Biochemist: The target is a Tse2 ADP-ribosyltransferase toxin domain-containing protein from Gammaproteobacteria.

Target sequence: MLTSAEIFISDYTELFLDLYRFGNASSPRFDHIRPMKDAIIQNRNGIKYILADGNGISAFSSVPSGKKGTWKLPKGTPLPQGVKLVIDKRPGRENHYMLAPNVTMKLSEFHALMDQVREHAQRIS

Starting minibinder: SEAEEVIFEIYAMRMGRDGNRNPEALREYAKENGFKSTREYLKYLKTLLKESIKDWEEDEELDDEEDKEFVAELKSKLKEAKKVLSQ

The predicted pose of the binder on its target:
């Protein structure tokens, strides 16, 4: 698998900061995983898996002005067991975080975990 | 090798920048992950690229210019992988 050694994996059970996610008017799109870009999606005998390689669903600690469909996950948002917060330490990525699987799992299972996180998201634009 | 060069380009595409281009480290990584060679690793990546492009093209919400550019990069890397593997 191709991952950066600069990605720092953390064991936080809740967000230690506000995070922002771009989605649409009705959803922060936590169920929208872009293959190869957000995470590796493997087809194992007709069942899709998401790999636990530190990559995941992007969120940002700051909000660029002028974006509609922005959703906030407040500091203190609990992370369900199976989801971890990854801090992107690559140069130029200082405001970038990821909500990632803590073990390789079925994509459907990851979606169910992210549905729990979605319950805390607040649309702000 | 040509196979290794394409693998490094796929890595650069995913990371948004050039990464460490160490062929010996890549060969060790491939072996540790059960591939007989970096060429066999490229065969796996070719399949992954094909499946990823298919999934992207089935996504009716694909209208972001950055995402369209990423799909074009995936297709470019698939073409390069096919060329090397056909030799």
């Amino acid at each position: 698998m191709l991952t950066s050694a600069e990605i720092f994996i953390s064991d936080y059970t809740e967000l230690f900061l506000d995070l922002y996610r771009f989605g649409n008017a009705s959803s922060p799109r936590f169920d929208h995983i872009r293959p190869m870009k957000d995470a590796i999606i493997q087809n194992r005998n007709g069942i899709k898996y998401i790999l636990a390689d530190g990559n995941g669903i992007s969120a940002f600690s700051s909000v660029p002005s002028g974006k509609k469909g922005t959703w906030k996950l407040p500091k203190g948002t609990p992370l369900p067991q199976g989801v971890k917060l990854v801090i992107d330490k690559r140069p130029g990525r200082e405001n970038h975080y990821m909500l990632a699987p803590n073990v390789t799992m079925k994509l459907s299972e990851f979606h169910a975990l992210m549905d729990q996180v979605r319950e805390h998201a607040q649309r702000i634009s | 090798s040509e196979a290794e060069e394409v693998i490094f380009e796929i890595y650069a595409m995913r990371m948004g920048r050039d990464g460490n281009r160490n062929p010996e480290a890549l060969r060790e990584y491939a072996k540790e992950n059960g591939f007989k060679s970096t060429r066999e690793y490229l065969k796996y990546l070719k399949t992954l690229l094909k499946e990823s492009i298919k999934d992207w093209e089935e996504d009716e919400e694909l209208d972001d210019e950055e995402d369209k550019e990423f799909v074009a990069e995936l297709k470019s890397k698939l073409k390069e992988a096919k060329k090397v593997l056909s030799q």

Structural biologist: Every structure and effect on binding here is a computed prediction, not a measurement.

Biochemist: The first mutant has R27K in helix 2 and W56M in helix 3. R27 has no lasting target contact, while W56 lies against target R34, P35 and K37 and hydrogen-bonds to the P35 backbone. Is the pair favourable?

Structural biologist: No, it is predicted to be very unfavourable, so the starting design remains the current lead. The mutant cannot be placed reliably on the target. I suspect the loss of tryptophan's ring and hydrogen bond, though the edits aren't separated.

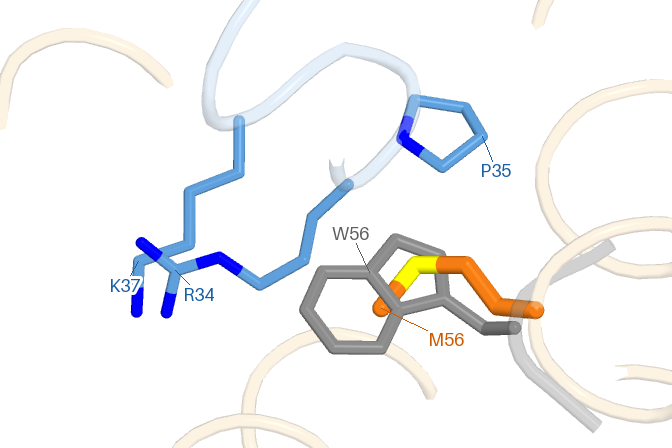
W56M beside target R34, P35 and K37, with the old side chain gray, the new one orange and target residues blue. In every panel, a dashed line is a polar contact in that particular model; only those that persist from model to model count as bonds in the text.

Biochemist: Next come R14L and D55M. Loop residue R14 touches target M36 and I40 and hydrogen-bonds to the M36 backbone; D55, in helix 3, forms a salt bridge with target K48. Which way does binding move?

Structural biologist: Upward, in the prediction, and both edits are kept. L14 still meets target M36, while M55 rests against target P35, I41 and K48. Nonpolar packing may repay the lost polar bonds, but either edit could be responsible.

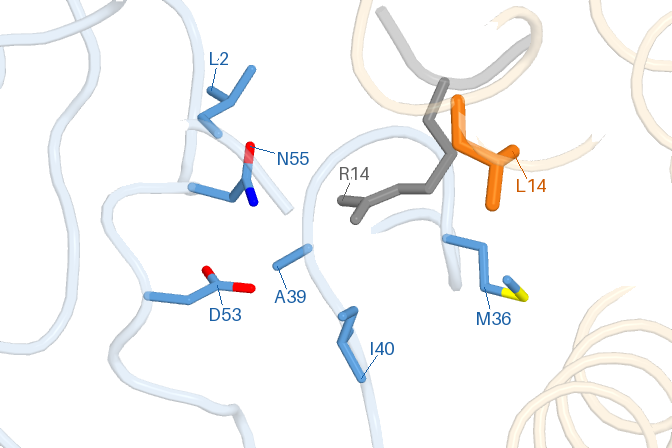
R14L among target L2, M36, I40 and N55.

Biochemist: In helix 3, L49T changes a residue touching target M36, and W56Y changes the ring against target R34, P35 and K37. Does this mutant at least match the current lead?

Structural biologist: It is predicted to surpass it, so both edits carry forward. T49 only grazes M36; Y56 keeps R34, P35 and the backbone hydrogen bond. The binder shifts, so that its D64 and D67 take over from E61 and D59 at target R29 and H32. Tyrosine apparently fills tryptophan's role, though the source of the gain is unclear.

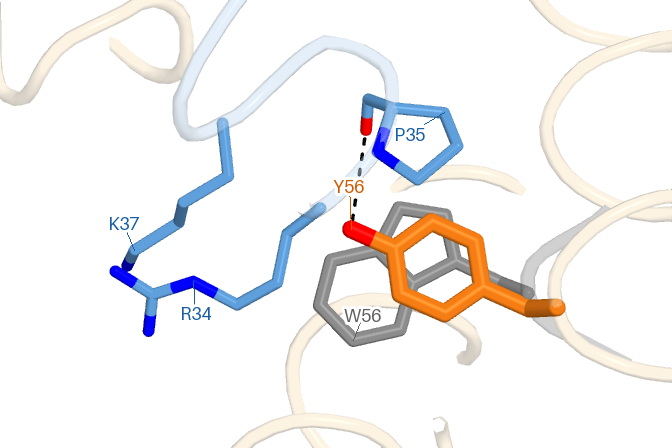
W56Y beside target R34, P35 and K37.

Biochemist: Now R17G and S86A. Loop residue R17 only brushes target M1, L2 and R90, and S86, in helix 4, has no stable contact. Is binding increased, decreased or unchanged?

Structural biologist: Predicted binding is increased, and this becomes the current lead. A86 stays unengaged, but the G17 backbone hydrogen-bonds to target R90. Binder L14 gains target K37 and I40, and binder M15 gains target H96. Removing a positive charge near R90 and adding flexibility may let the loop settle.

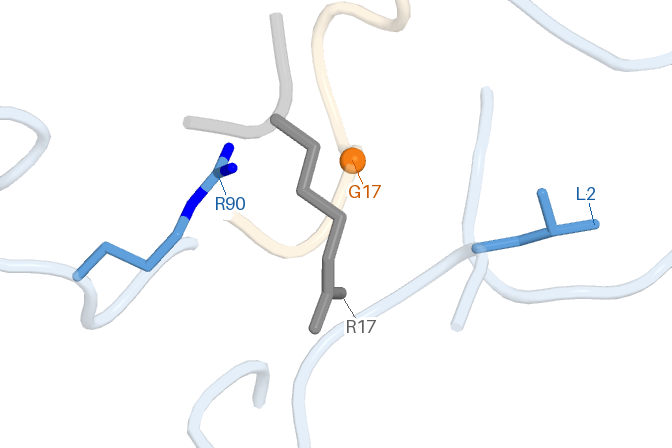
R17G near target L2 and R90, with the old binder overlaid on the new pose.

Biochemist: Take the loop edits G19V and L62D. G19 has no regular partner, whereas L62 sits against target H32 and P35. Is binding preserved?

Structural biologist: No, modelled binding is greatly reduced, and neither edit stays. V19 finds no partner, D62 scarcely reaches H32, and binder M15 loses its backbone bond to target K37. A carboxylate is probably a poor substitute for leucine's packing, though valine could also strain its own loop.

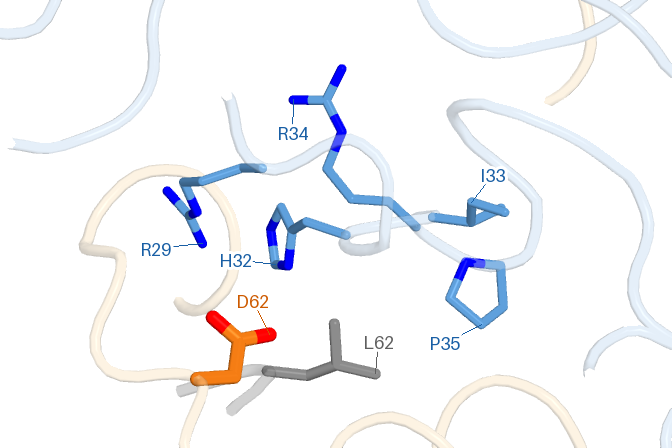
L62D among target R29, H32, R34 and P35.

Biochemist: What about D18P with Y56M? Loop residue D18 contacts target M1, T3 and S4, and Y56 holds target R34 and P35. Does binding improve on the current lead?

Structural biologist: No, it is predicted to decline sharply. P18 loses those contacts, and M56 touches R34 and P35 without the hydrogen bond. Methionine's side chain cannot donate that bond, and proline restricts the backbone, so both could contribute.

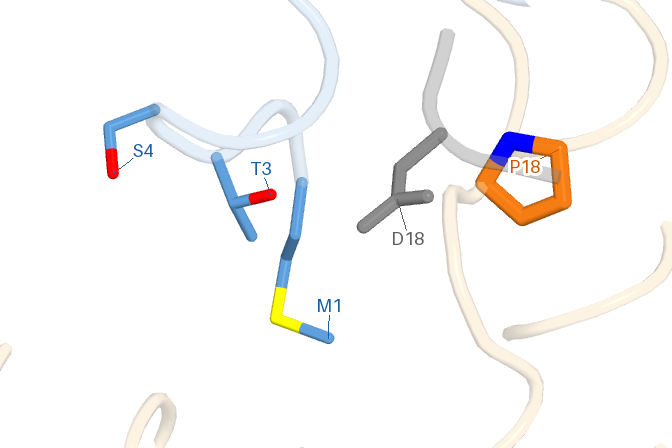
D18P beside target M1, T3 and S4.

Biochemist: G16K now accompanies G19V in the same loop. The G16 backbone hydrogen-bonds to target N55, while G19 is unengaged. Is this favourable?

Structural biologist: No, the computed effect is unfavourable. The K16 backbone bonds to target R93 instead, V19 remains unengaged, and binder L14 and M15 lose packing. The loop may need a shape that glycine adopts more easily.

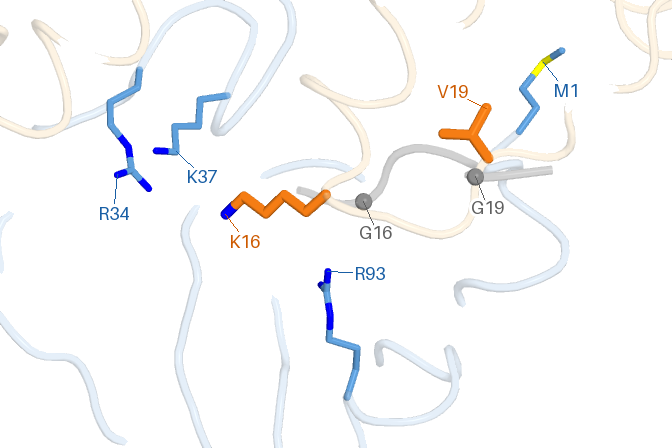
G16K and G19V near target M1, R34, K37 and R93, with the old binder overlaid on the new pose.

Biochemist: Consider M15L with Y56M. Loop residue M15 touches target H96 and bonds through its backbone to target K37, R90 and R93; Y56 bonds to target P35. Where do these push binding?

Structural biologist: Far downward, by prediction. L15 keeps the bonds to both arginines but loses K37 and H96, and M56 again lacks the bond to P35. Every mutant with methionine at 56 has fared badly, which implicates it without clearing M15L.

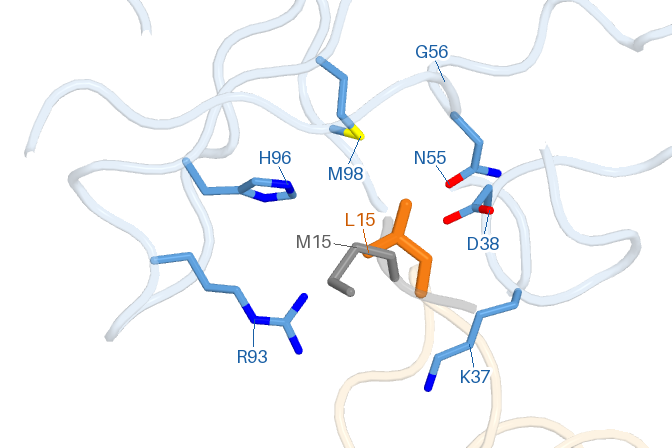
M15L among target K37, N55, R93 and H96.

Biochemist: G16K and G17Q replace loop glycines whose backbones bond to target N55 and R90, respectively. Is this mutant at least as good as the current lead?

Structural biologist: No, its predicted binding falls short. K16 bonds through its backbone to target R90 and touches H96, and Q17 reaches target M1. However, binder M15 loses target K37 and H96, suggesting that the new contacts displace a better loop arrangement.

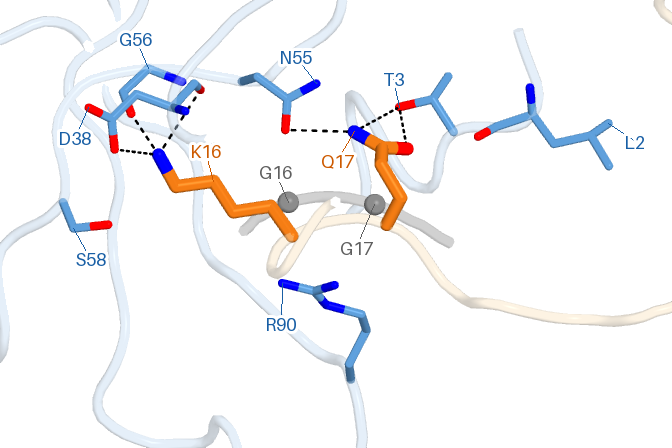
G16K and G17Q near target L2, T3, N55 and R90.

Biochemist: How would you classify G16K with L62D, changing the glycine bonded to target N55 and the leucine against target H32 and P35?

Structural biologist: As a large decrease in predicted binding. The binder shifts, K16 has no persistent contact, and D62 only skims H32. Both L62D mutants lose more than G16K with G19V does, which points toward leucine's packing being important.

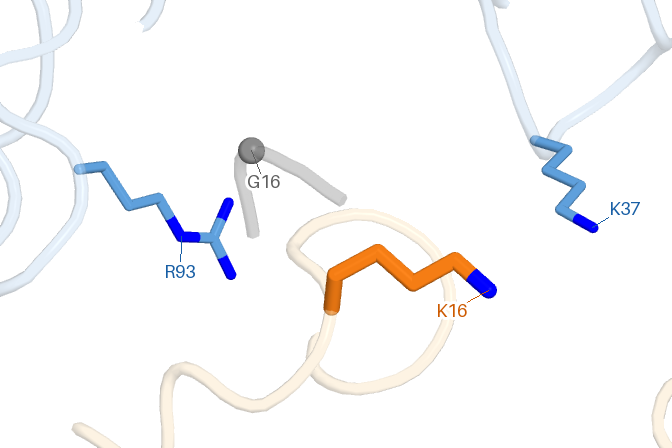
G16K near target K37 and R93, with the old binder overlaid on the new pose.

Biochemist: Helix 1 receives I10F and M13A. I10 lightly touches target M36, and M13 brushes target M36 and K37. Does binding hold up?

Structural biologist: No, it is expected to weaken. F10 packs against M36 and A13 has no steady partner, while binder L14 loses target K37 and I40, and binder M15 its bond to K37. Reshaping the helix may disturb the adjoining loop.

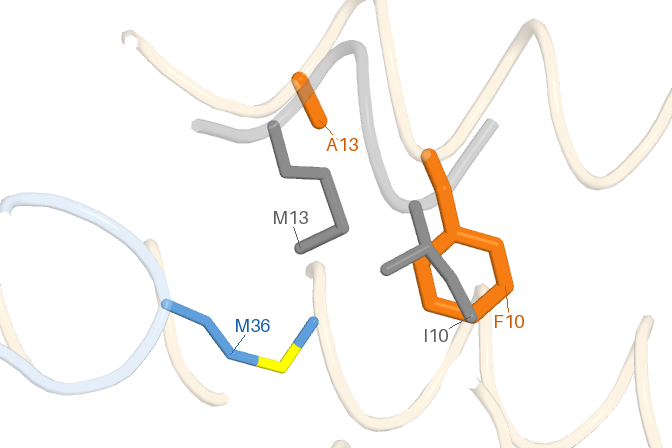
I10F and M13A beside target M36.

Biochemist: Next are the loop edits L14Q and E61A. L14 nestles against target M36, K37 and I40, and E61 sits near the like charge of target D31. Is binding improved?

Structural biologist: No, predicted binding is on a par, and the current lead stays. Q14 makes only glancing contacts, and A61 just reaches target H32. Relief of charge repulsion might offset lost packing, or neither edit may matter much.

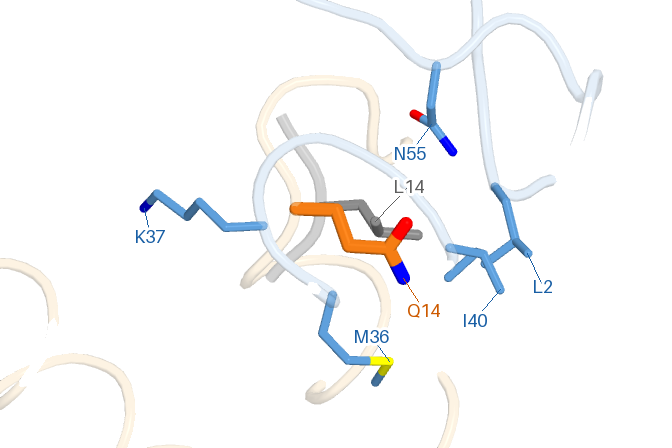
L14Q among target L2, M36, K37, I40 and N55.

Biochemist: Now E51H and D67Y. E51, in helix 3, grazes target N43; D67, in helix 4, hydrogen-bonds to target H32. Is that a favourable change?

Structural biologist: No, the prediction is strongly unfavourable, with no dependable placement from which to read contacts. A bulky tyrosine may not fit where aspartate meets H32, but E51H could share the blame.

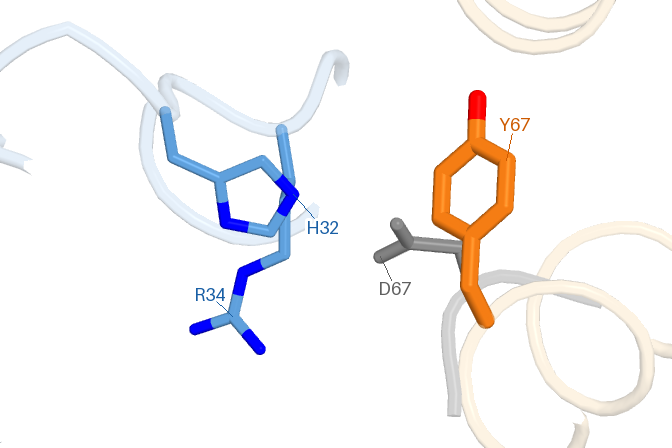
D67Y near target H32 and R34, with the mutant overlaid on the earlier design's pose.

Biochemist: L14F changes the leucine against target M36, K37 and I40, and Y56L the tyrosine against target R34 and P35. In which direction does binding go?

Structural biologist: Steeply downward, as modelled. F14 keeps M36 and I40, but its loop loses backbone bonds from M15 and G17. L56 touches R34 and P35 without the hydrogen bond. As with methionine, nonpolar contact alone seems insufficient at 56, although phenylalanine may also crowd the loop.

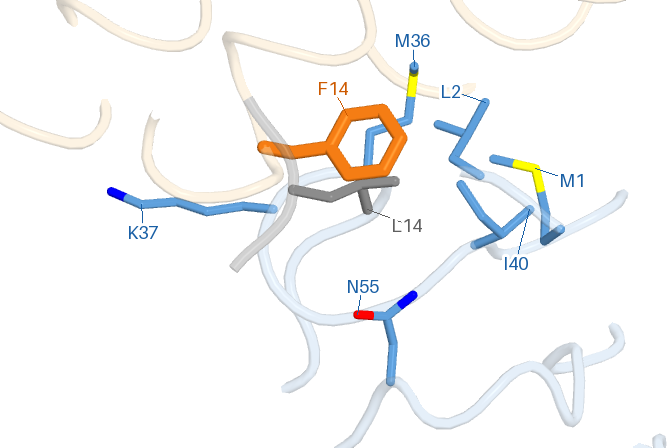
L14F among target L2, M36, K37 and I40.

Biochemist: Then L48M and E61Q. L48, in helix 3, contacts target M36 and I40, and E61 lies near target D31. Does this mutant measure up to the current lead?

Structural biologist: No, it is predicted to fall far short. The binder docks differently, with M48 disengaged and Q61 against target R21, F22 and F60, bonding to the F22 backbone. Leucine's branched shape may help seat the helix, but these contacts don't explain the move.

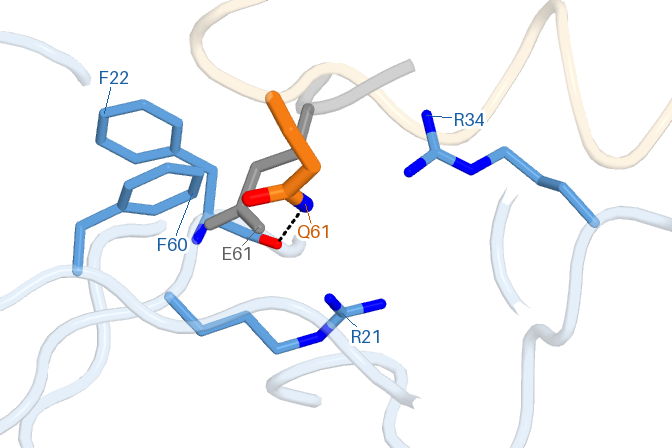
E61Q near target R21, F22, R34 and F60, with the old binder overlaid on the new pose.

Biochemist: G17D and D18F alter the loop where G17 bonds to target R90 and D18 touches target M1, T3 and S4. Does binding rise, fall or stay put?

Structural biologist: Computed binding falls. D17 only brushes M1 and T3, F18 has no lasting contact, and binder M15 loses target K37 and H96. The larger side chains plausibly unsettle the loop.

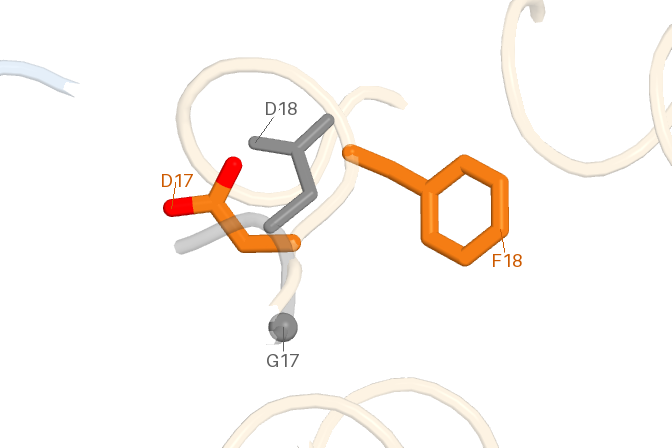
G17D and D18F, with the old binder overlaid on the new pose.

Biochemist: Which design is best overall?

Structural biologist: The one carrying R14L, R17G, L49T, D55M, W56Y and S86A. Its interface is confidently modelled, and its predicted binding is far better than the starting design's.

Final sequence: SEAEEVIFEIYAMLMGGDGNRNPEALREYAKENGFKSTREYLKYLKTLTKESIKMYEEDEELDDEEDKEFVAELKSKLKEAKKVLAQ

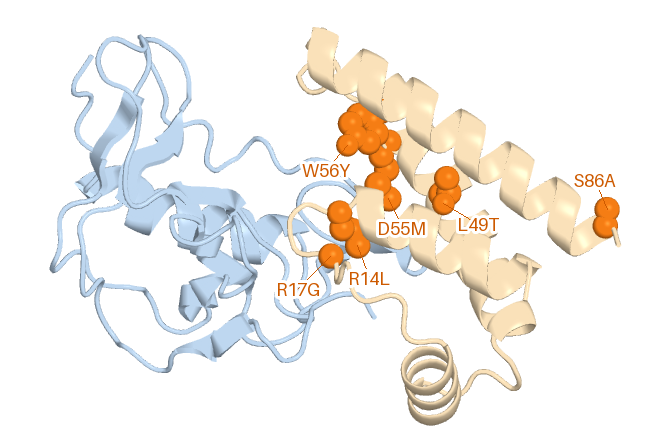
The final complex, with the target pale blue, the binder pale orange and side chains that differ from the start as orange spheres.

Biochemist: So what does this target want from a binder?

Structural biologist: The predictions favour nonpolar cover around target P35, M36 and I40, supplied by binder L48, M55, L62, F70 and L74. L14 joins in, though glutamine is tolerated there alongside E61A. At binder position 56 they favour a ring that can donate a hydrogen bond to the target's P35 backbone, as tyrosine and tryptophan do. Binder M15, G16 and G17 offer backbone bonds to target K37, N55, R90 and R93, with D18 against the target's N-terminus. Acidic D64, E66 and D67 meet target R29, R34 and H32.

Since the edits come in pairs, each preference is an inference. With that caution, the predictions argue against methionine or leucine at 56, aspartate at 62, tyrosine at 67, methionine at 48, and bulkier or stiffer residues at 16 to 19.